User: The target is the cell shape determination protein CcmA, from the Parcubacteria group.

Target sequence: MFKKEGGVDDVETIIGPSVQVEGDFVAAGDVIIEGMVSGTIKTEKNLKVGEGAKIFASVTAANALIAGEVQGNVKIKENLELTSTAKIFGDVKTKILTIVSGATLQGKCQAGEERKSKPEKISDSEKSKNKERVKEILDEIPGRVQ

Starting antibody Fv, numbered sequentially along each chain: VH: QVQLQESGPGLVKPSETLSLTCTVSGFVVKLTAHHWVRQAPGKGLEWLGVIDSRGRTDYNTPFTSRLTISVDTSKNQFSLKLSSVTAADTAVYYCARQLEGALYHWGQGTLVTVSS VL: EIVLTQSPDFQSVTPKEKVTITCRASQSVSNYLHWYQQKPDQSPKLLIKHASTLQSGIPSRFSGSGSGTDFTLTINSLEAEDAATYYCQQVYSLPYTFGQGTKLEIK

Predicted starting complex, target first:
């Protein structure tokens, strides 16, 4: 009987776009969310929040790429990147923050390695003018044969 | 703040394998799709292939038998191997990071010359 | 394979003039069409994604339009720094393809 020895910490978890999860979600590996989650989300590794995803939860991860909506606090150990479609309603804490123009961040933001600092607020009025065009996407590589 | 840097030999002999590495800094390589694009001297851009965040690859038609794109998450790198090269493979090779469906971040490019 | 044909291949332009570059696809690519600028000895730089979305840090004199098979990149009031080669790219269907490029020079 062959078993993979000791390699459980990189298990990829995918929550699909039609899935709704309620409760405390704790994972040791990478997590990809394309659907709806409420409660809490915690991973020791990386988090990707897809453009159509809606998260009503506190979020903790080592690194995160967020393209969807998060209503809750976001605590990222190292790198957080918000794409132009990202919408975060809550407080953000991370070491490194990258924001693509068009993202919404409404709440306190603390980014840095050493001391607590209070980042300047991001204006909601500028972000609210960047309405997303209706797109049929969610395929990371469009045109791939199934 | 995300930066990409190509590295590898600048000179490769015909029939051998061209091998390049792209080092990604400022974000983890695993969460986005990454592409290789080349440009022969004085010519236009040619798309070579992509590796997505799940490790799946797609290659341009002329390269399907010769091209391998891979990721090393422990080193935060992705790589290109092109086998059986000829003088026609002389080009500047760019690595690129996909964000929101487009090639948002590019390396500076590295010239690879295929010559005896 | 989707072929992108750009027009013109080359254009010498007086500063402050309006420049129009076209990209025509051999079949529909919806709005899955991007524009890149490449200055001599530099990497390409994304200007416009999805036909019309201007990227952060790109001057507002650049704009894109079109859908389907016919796309246009417009530079309203050319500046000397805009001398470059411009490429369109489709990402509608694999393999992804670039246009042959349009080189702009300043008179």
């Amino acid at each position: 009987m062959f078993k993979k020895e000791g390699g459980v910490d990189d298990v990829e978890t995918i929550i699909g776009p039609s899935v709704q999860v309620e409760g405390d979600f704790v994972a040791a590996g990478d997590v990809i969310i394309e659907g709806m989650v409420s409660g809490t989300i915690k991973t020791e590794k990386n988090l990707k929040v897809g453009e159509g995803a809606k998260i009503f939860a506190s979020v903790t991860a080592a690194n995160a790429l967020i393209a969807g909506e998060v209503q809750g606090n976001v605590k990222i150990k190292e790198n957080l990147e918000l794409t132009s479609t990202a919408k975060i309603f809550g407080d953000v804490k991370t070491k490194i923050l990258t924001i693509v123009s068009g993202a919404t961040l409404q709440g306190k933001c603390q980014a840095g390695e050493e001391r607590k600092s209070k980042p300047e607020k991001i204006s909601d009025s500028e972000k609210s003018k960047n309405k997303e065009r209706v797109k049929e996407i969610l395929d990371e590589i469009p045109g791939r044969v199934q | 703040q995300v930066q990409l840097q190509e590295s590898g030999p600048g000179l490769v002999k015909p029939s051998e394998t061209l091998s390049l590495t792209c080092t990604v800094s400022g974000f983890v390589v695993k969460l986005t799709a990454h592409h290789w694009v080349r440009q022969a001297p004085g010519k236009g851009l040619e798309w070579l292939g992509v590796i997505d965040s799940r490790g799946r690859t797609d290659y341009n038609t002329p390269f399907t038998s010769r091209l391998t794109i891979s990721v090393d998450t422990s080193k935060n790198q992705f790589s290109l191997k092109l086998s059986s090269v000829t003088a026609a493979d002389t080009a500047v090779y760019y690595c690129a990071r996909q964000l929101e469906g487009a090639l948002y971040h590019w390396g500076q490019g590295t010239l690879v010359t295929v010559s005896s | 394979e989707i072929v992108l044909t750009q027009s013109p291949d080359f254009q010498s332009v007086t500063p402050k003039e309006k420049v129009t570059i076209t990209c025509r696809a051999s079949q529909s690519v919806s709005n899955y069409l991007h524009w890149y600028q490449q200055k001599p000895d530099q990497s390409p730089k994304l200007l416009i994604k999805h036909a019309s979305t201007l990227q952060s840090g790109i001057p507002s004199r650049f704009s894109g339009s079109g859908s389907g098979t016919d796309f246009t990149l417009t530079i309203n009031s050319l500046e000397a720094e805009d001398a470059a080669t411009y490429y369109c790219q489709q990402v509608y269907s694999l393999p992804y393809t670039f246009g042959q490029g349009t080189k702009l020079e300043i008179k």

Advisor: All the structures and binding effects described here are computed predictions, not laboratory measurements.

User: What does heavy E100D do?

Advisor: Heavy Glu100, in CDR-H3, lies against target Thr83 and Ser84 and hydrogen bonds to both. With Asp, predicted affinity decreases sharply. No reliable pose emerges, perhaps because the shorter side chain reaches those partners poorly in this arrangement.

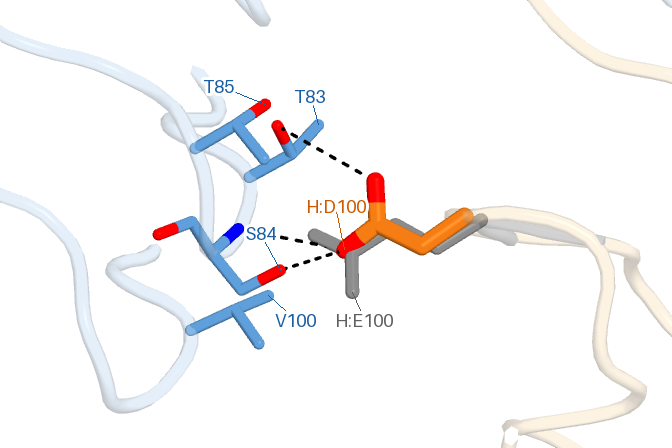
Heavy E100D near target Thr83 and Ser84, with the old side chain gray, the new one orange and target residues blue. Only one of the repeated predictions is pictured each time, with dashes for its possible hydrogen bonds; the text goes by what most predictions agree on, which may be fewer bonds.

User: What about heavy V28H + A33Y + R56E with light H50R?

Advisor: Heavy Val28, Ala33 and Arg56 touch target Asn63, Glu140 and Arg144 respectively, while light His50 has no steady partner. The variant ranks far worse and cannot be placed confidently. Tyrosine may crowd the space alanine occupies, but no substitution is isolated.

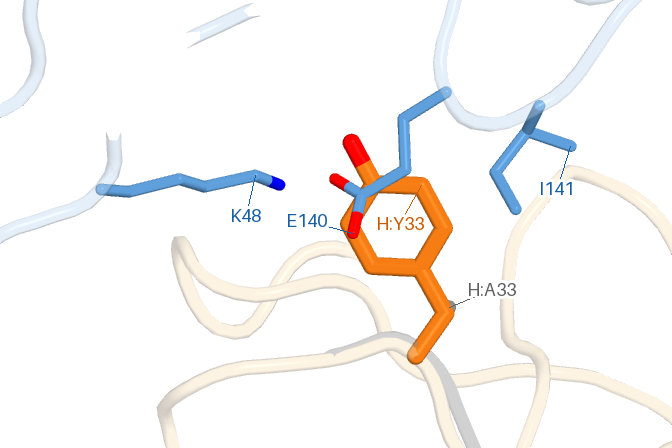
Heavy A33Y, overlaid on the earlier pose, near target Lys48, Glu140 and Ile141.

User: And heavy L99F?

Advisor: Heavy Leu99, in CDR-H3, rests on target Leu65 and Thr83. The predicted effect is strongly negative. The docking becomes uncertain, possibly because a rigid ring fits poorly where the smaller leucine sits.

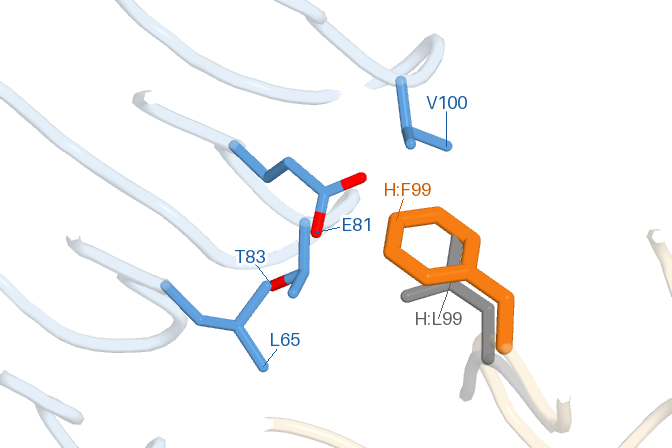
Heavy L99F beside target Leu65, Glu81 and Thr83.

User: How does heavy S53Y + D58W + E100D with light V91I fare?

Advisor: In CDR-H2, heavy Ser53 hydrogen bonds to target Glu140, and heavy Asp58 forms a salt bridge with target Arg144. Heavy Glu100 holds target Thr83 and Ser84, and light Val91 grazes target Pro142. This variant ranks better and becomes the running best.

The pose shifts. Heavy Tyr53 lies against target Ile32 and Lys48 and hydrogen bonds to target Glu34, while heavy Leu31 gains a backbone hydrogen bond to target Lys48. Heavy Asp100 keeps both partners, and heavy Trp58 and light Ile91 have no steady ones. Heavy Asp52 leaves target Glu140, plausibly easing charge repulsion. Since E100D alone ranks far worse, its effect seems to depend on its companions.

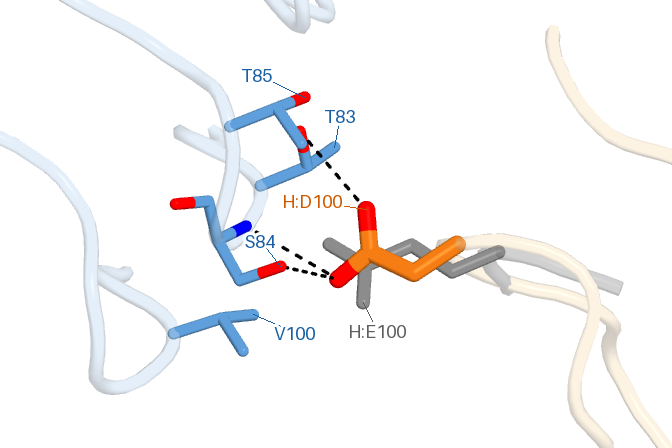
Heavy E100D with target Thr83, Ser84 and Thr85.

User: From there, what does heavy F27M + R54N + L99Q + D100R do?

Advisor: Heavy Phe27 covers target Ala64, Leu65, Asn79 and Glu81, and heavy Arg54 touches target Ile14. Heavy Leu99 and Asp100 together span target Glu81, Thr83 and Ser84. Predicted affinity decreases greatly, leaving no dependable pose. Lost aromatic packing and a bulky cation replacing a small hydrogen bond acceptor could both contribute.

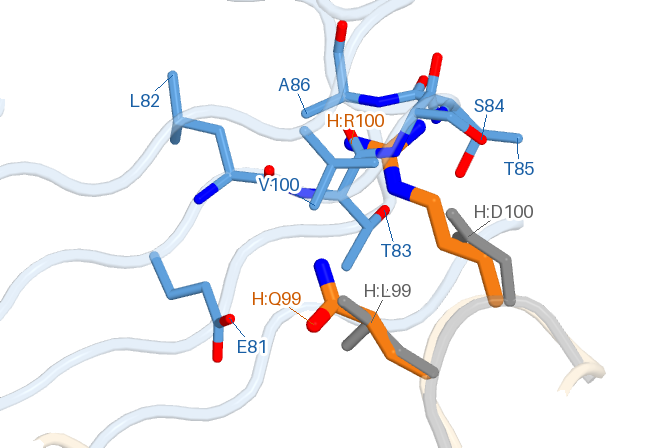
Heavy D100R + L99Q, overlaid on the earlier pose, near target Glu81, Thr83 and Ser84.

User: What about heavy Y53S + D100E + G101K with light Y96L?

Advisor: Heavy Tyr53 engages target Ile32, Glu34 and Lys48, and heavy Asp100 engages target Thr83 and Ser84. Heavy Gly101 and light Tyr96 lack steady contacts. The variant ranks worse.

Heavy Ser53 regains target Glu140, heavy Glu100 keeps target Ser84, heavy Lys101 brushes target Val145, and light Leu96 meets target Pro142. However, the pose shifts and heavy Phe27 loses target Ala64, Leu65 and Asn79, which may outweigh the gains.

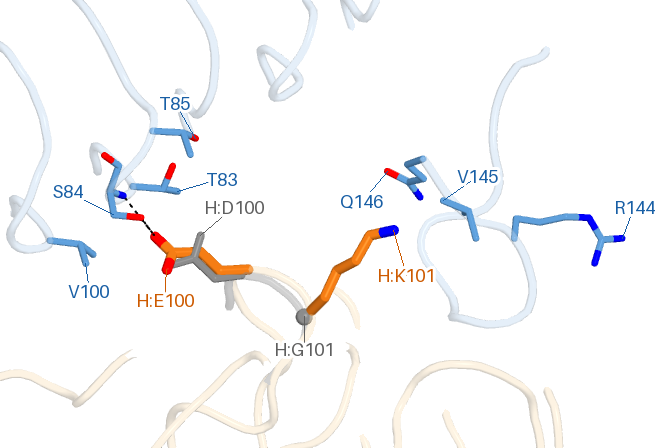
Heavy D100E + G101K near target Ser84 and Val145, with the old binder overlaid on the new pose.

User: And heavy D100S alone?

Advisor: Heavy Asp100 hydrogen bonds to target Thr83 and Ser84, including the latter's backbone. Serine ranks far worse, with no trustworthy placement. A short, neutral hydroxyl probably cannot replace a carboxylate that accepts several hydrogen bonds.

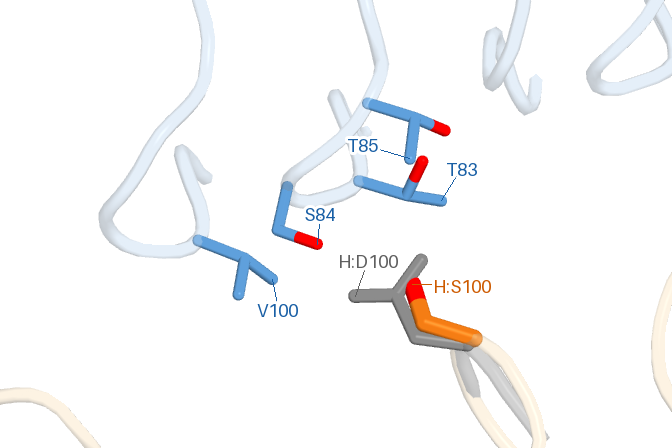
Heavy D100S, overlaid on the earlier pose, near target Thr83 and Ser84.

User: What happens with heavy K30R + L31F + G55R + D100E?

Advisor: In CDR-H1, heavy Lys30 pairs with target Asp30, and heavy Leu31 contacts target Asn46, Lys48 and Leu65. Heavy Gly55 has no steady partner, and heavy Asp100 holds target Thr83 and Ser84. The predicted effect is negative.

Heavy Arg30 adds a salt bridge to target Glu12, and heavy Phe31 adds target Ile32 and Leu47. Heavy Arg55 stays unengaged, and heavy Glu100 retains only target Ser84. The larger side chains may drive the accompanying pose shift, which again costs heavy Phe27 most of its patch.

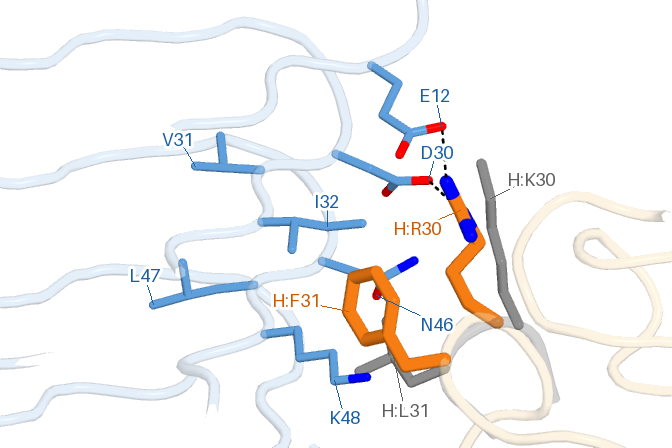
Heavy L31F + K30R near target Glu12, Asp30 and Ile32, with the old binder overlaid on the new pose.

User: How about heavy F27Y + K30H + R54M + Y104I?

Advisor: Heavy Phe27 covers the patch around target Leu65, while heavy Lys30, Arg54 and Tyr104 meet target Asp30, Ile14 and Val100 respectively. Predicted affinity decreases steeply, and the pose is unresolved. Mostly neutral histidine may forfeit the salt bridge, though any of these substitutions could matter.

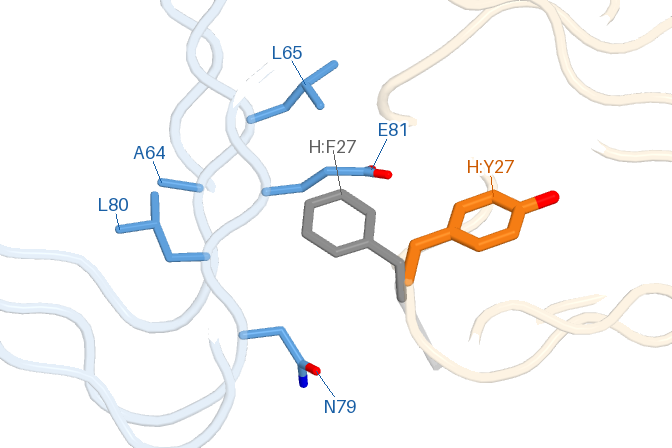
Heavy F27Y, overlaid on the earlier pose, near target Ala64, Leu65 and Asn79.

User: What does light Y92N do?

Advisor: Light Tyr92, in CDR-L3, makes no lasting target contact. Predicted affinity increases, making this the running best. Light Asn92 only skims target Gly143 and Arg144, but light Leu94 and Tyr96 gain target Val145, and heavy Leu31 gains target Leu47. The smaller side chain may let the target's C-terminal tail settle closer.

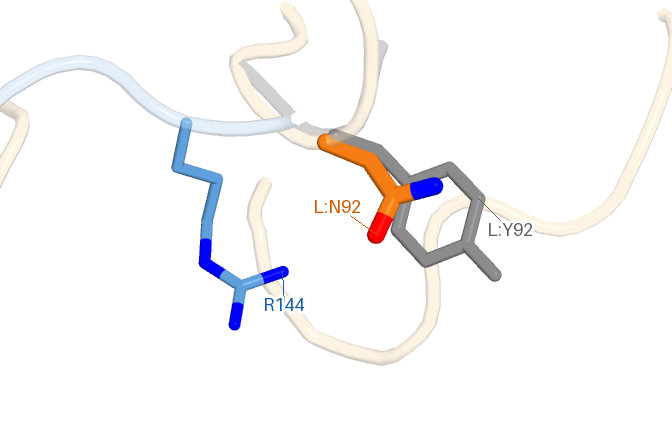
Light Y92N near target Arg144, with the old binder overlaid on the new pose.

User: And heavy G101H?

Advisor: Heavy Gly101, in CDR-H3, has no consistent partner. The predicted effect is positive, so histidine joins the running best. It hydrogen bonds to target Glu51, a likely source of the gain, since glycine has no side chain to offer. Elsewhere, heavy Lys30 regains its salt bridge to target Asp30, and heavy Ala33 meets target Gln146.

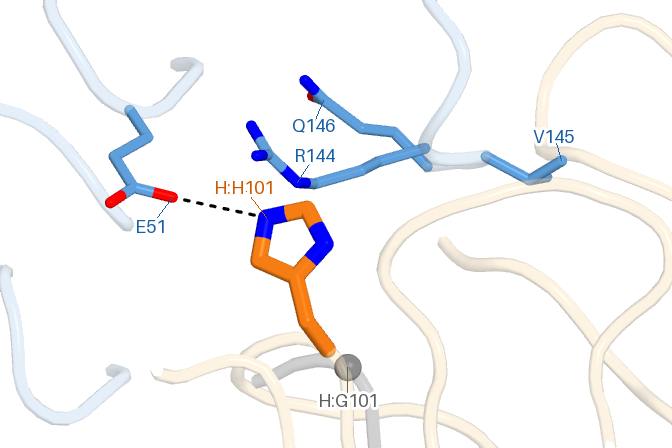
Heavy G101H with target Glu51, Val145 and Gln146.

User: What about heavy K30P?

Advisor: Heavy Lys30 now forms salt bridges with target Glu12 and Asp30. Proline ranks far worse, without a credible pose. It removes the positive charge and may also distort CDR-H1.

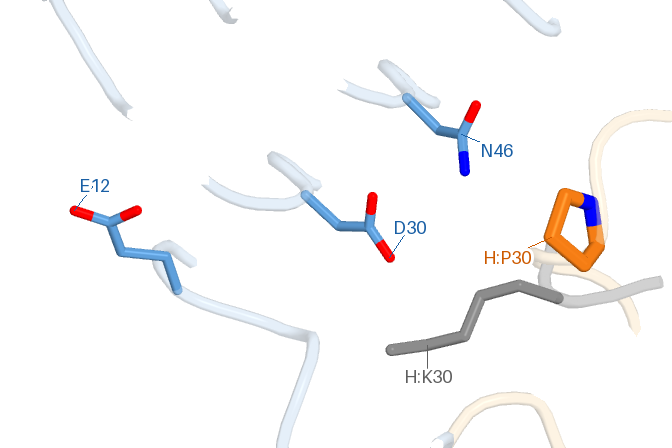
Heavy K30P near target Glu12, Asp30 and Asn46.

User: How does heavy Y53A + Y104T with light Y32F + Y96T fare?

Advisor: Heavy Tyr53 contacts target Ile32, Glu34, Lys48 and Gln146, and heavy Tyr104 touches target Val100. Light Tyr32 rests on target Arg144, and light Tyr96 hydrogen bonds to the backbone of target Gly143 and Val145. Predicted affinity decreases heavily, and no clear pose remains. Removing so many rings and hydroxyls probably sacrifices both packing and hydrogen bonds.

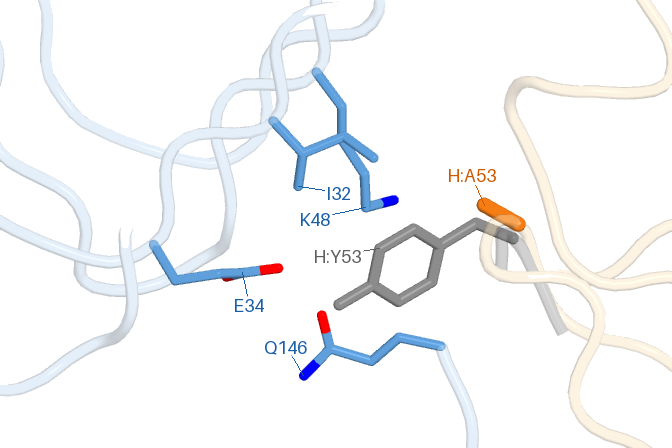
Heavy Y53A, overlaid on the earlier pose, near target Ile32, Glu34 and Lys48.

User: And heavy W58D + D100E with light N92Y + Y96L?

Advisor: Heavy Trp58 and light Tyr96 now lie against target Val145. Heavy Asp100 hydrogen bonds to target Ser84, and light Asn92 to target Arg144. The variant ranks far worse. In a shifted pose, heavy Glu100 bonds to target Thr83 and Ser84, but the other new residues find no steady partners, suggesting a lost hold on the tail.

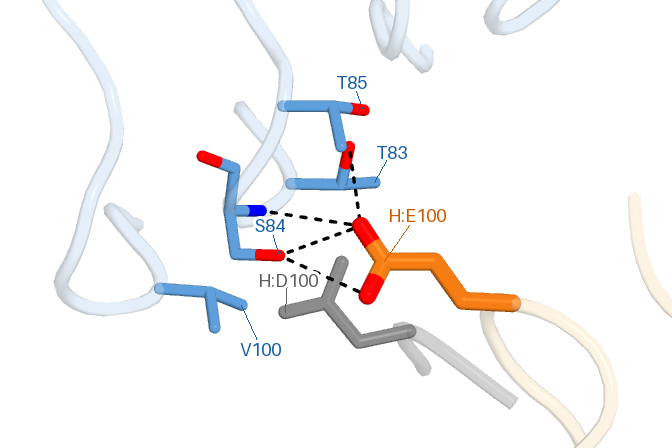
Heavy D100E beside target Thr83 and Ser84.

User: What does light L94F do?

Advisor: Light Leu94, in CDR-L3, grazes target Gly143 and Val145. Predicted affinity is essentially unchanged, so leucine stays. Light Phe94 settles on target Val145, but light Tyr96 loses that packing, and heavy Ala33 and Tyr53 lose interactions with target Gln146. The changes may simply cancel.

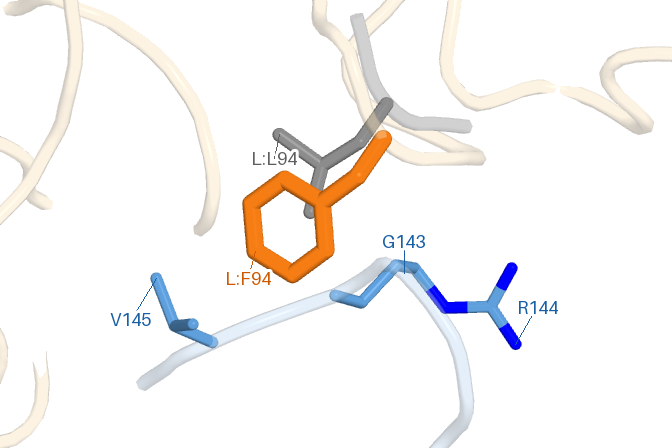
Light L94F with target Gly143, Arg144 and Val145.

User: What about heavy L31F + R54G + R97T + D100T?

Advisor: Heavy Leu31 nestles among target Asn46, Leu47, Ala64 and Leu65, and heavy Arg54 touches target Ile14 and Asp139. Heavy Arg97 pairs with target Glu81, and heavy Asp100 bonds to target Ser84. The predicted effect is strongly negative, with no convincing pose. Losing these charged side chains is a plausible cause, though their roles cannot be separated from the added ring's.

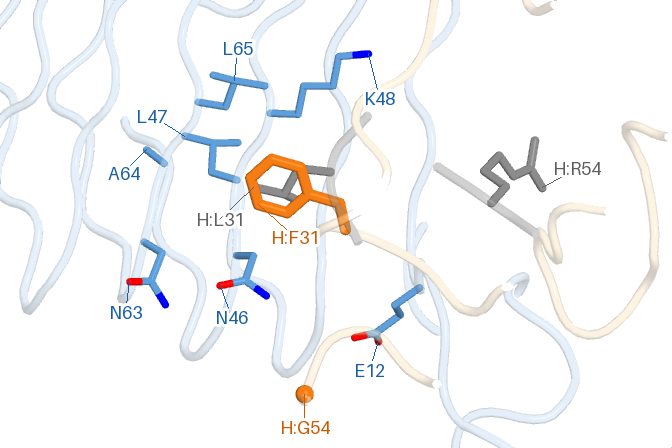
Heavy L31F + R54G with target Asn46, Leu47 and Leu65.

User: Which design is best overall?

Advisor: The one carrying heavy S53Y + D58W + E100D + G101H and light V91I + Y92N. It ranks far better than the start, and its interface is predicted with confidence.

Final sequence: VH: QVQLQESGPGLVKPSETLSLTCTVSGFVVKLTAHHWVRQAPGKGLEWLGVIDYRGRTWYNTPFTSRLTISVDTSKNQFSLKLSSVTAADTAVYYCARQLDHALYHWGQGTLVTVSS VL: EIVLTQSPDFQSVTPKEKVTITCRASQSVSNYLHWYQQKPDQSPKLLIKHASTLQSGIPSRFSGSGSGTDFTLTINSLEAEDAATYYCQQINSLPYTFGQGTKLEIK

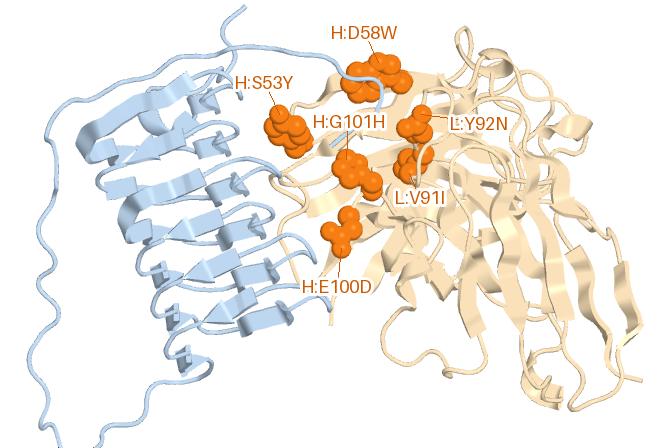
The final complex, with the target pale blue, the binder pale orange and side chains that differ from the start as orange spheres.

User: What does this target want from a binder?

Advisor: Single substitutions give the clearest guidance. The predictions favor lysine at heavy 30 for target Glu12 and Asp30, leucine over phenylalanine at heavy 99, histidine at heavy 101 for target Glu51, and small, polar asparagine at light 92 near target Arg144. At heavy 100 they favor a carboxylate facing target Ser84, with Glu preferred in the starting context and Asp retained in the final one.

Contacts and combined substitutions more tentatively support hydrophobic heavy Phe27 and Leu31 around target Leu65, heavy Tyr53 offering a ring to target Ile32 and a hydroxyl to target Glu34, and heavy Arg97 opposite target Glu81. Aromatic heavy Trp58 and light Tyr96 hold the tail at target Val145.

The predictions disfavor proline at heavy 30, serine at heavy 100, stripping several interface tyrosines together, and combinations that add contacts while pulling heavy Phe27 off its patch.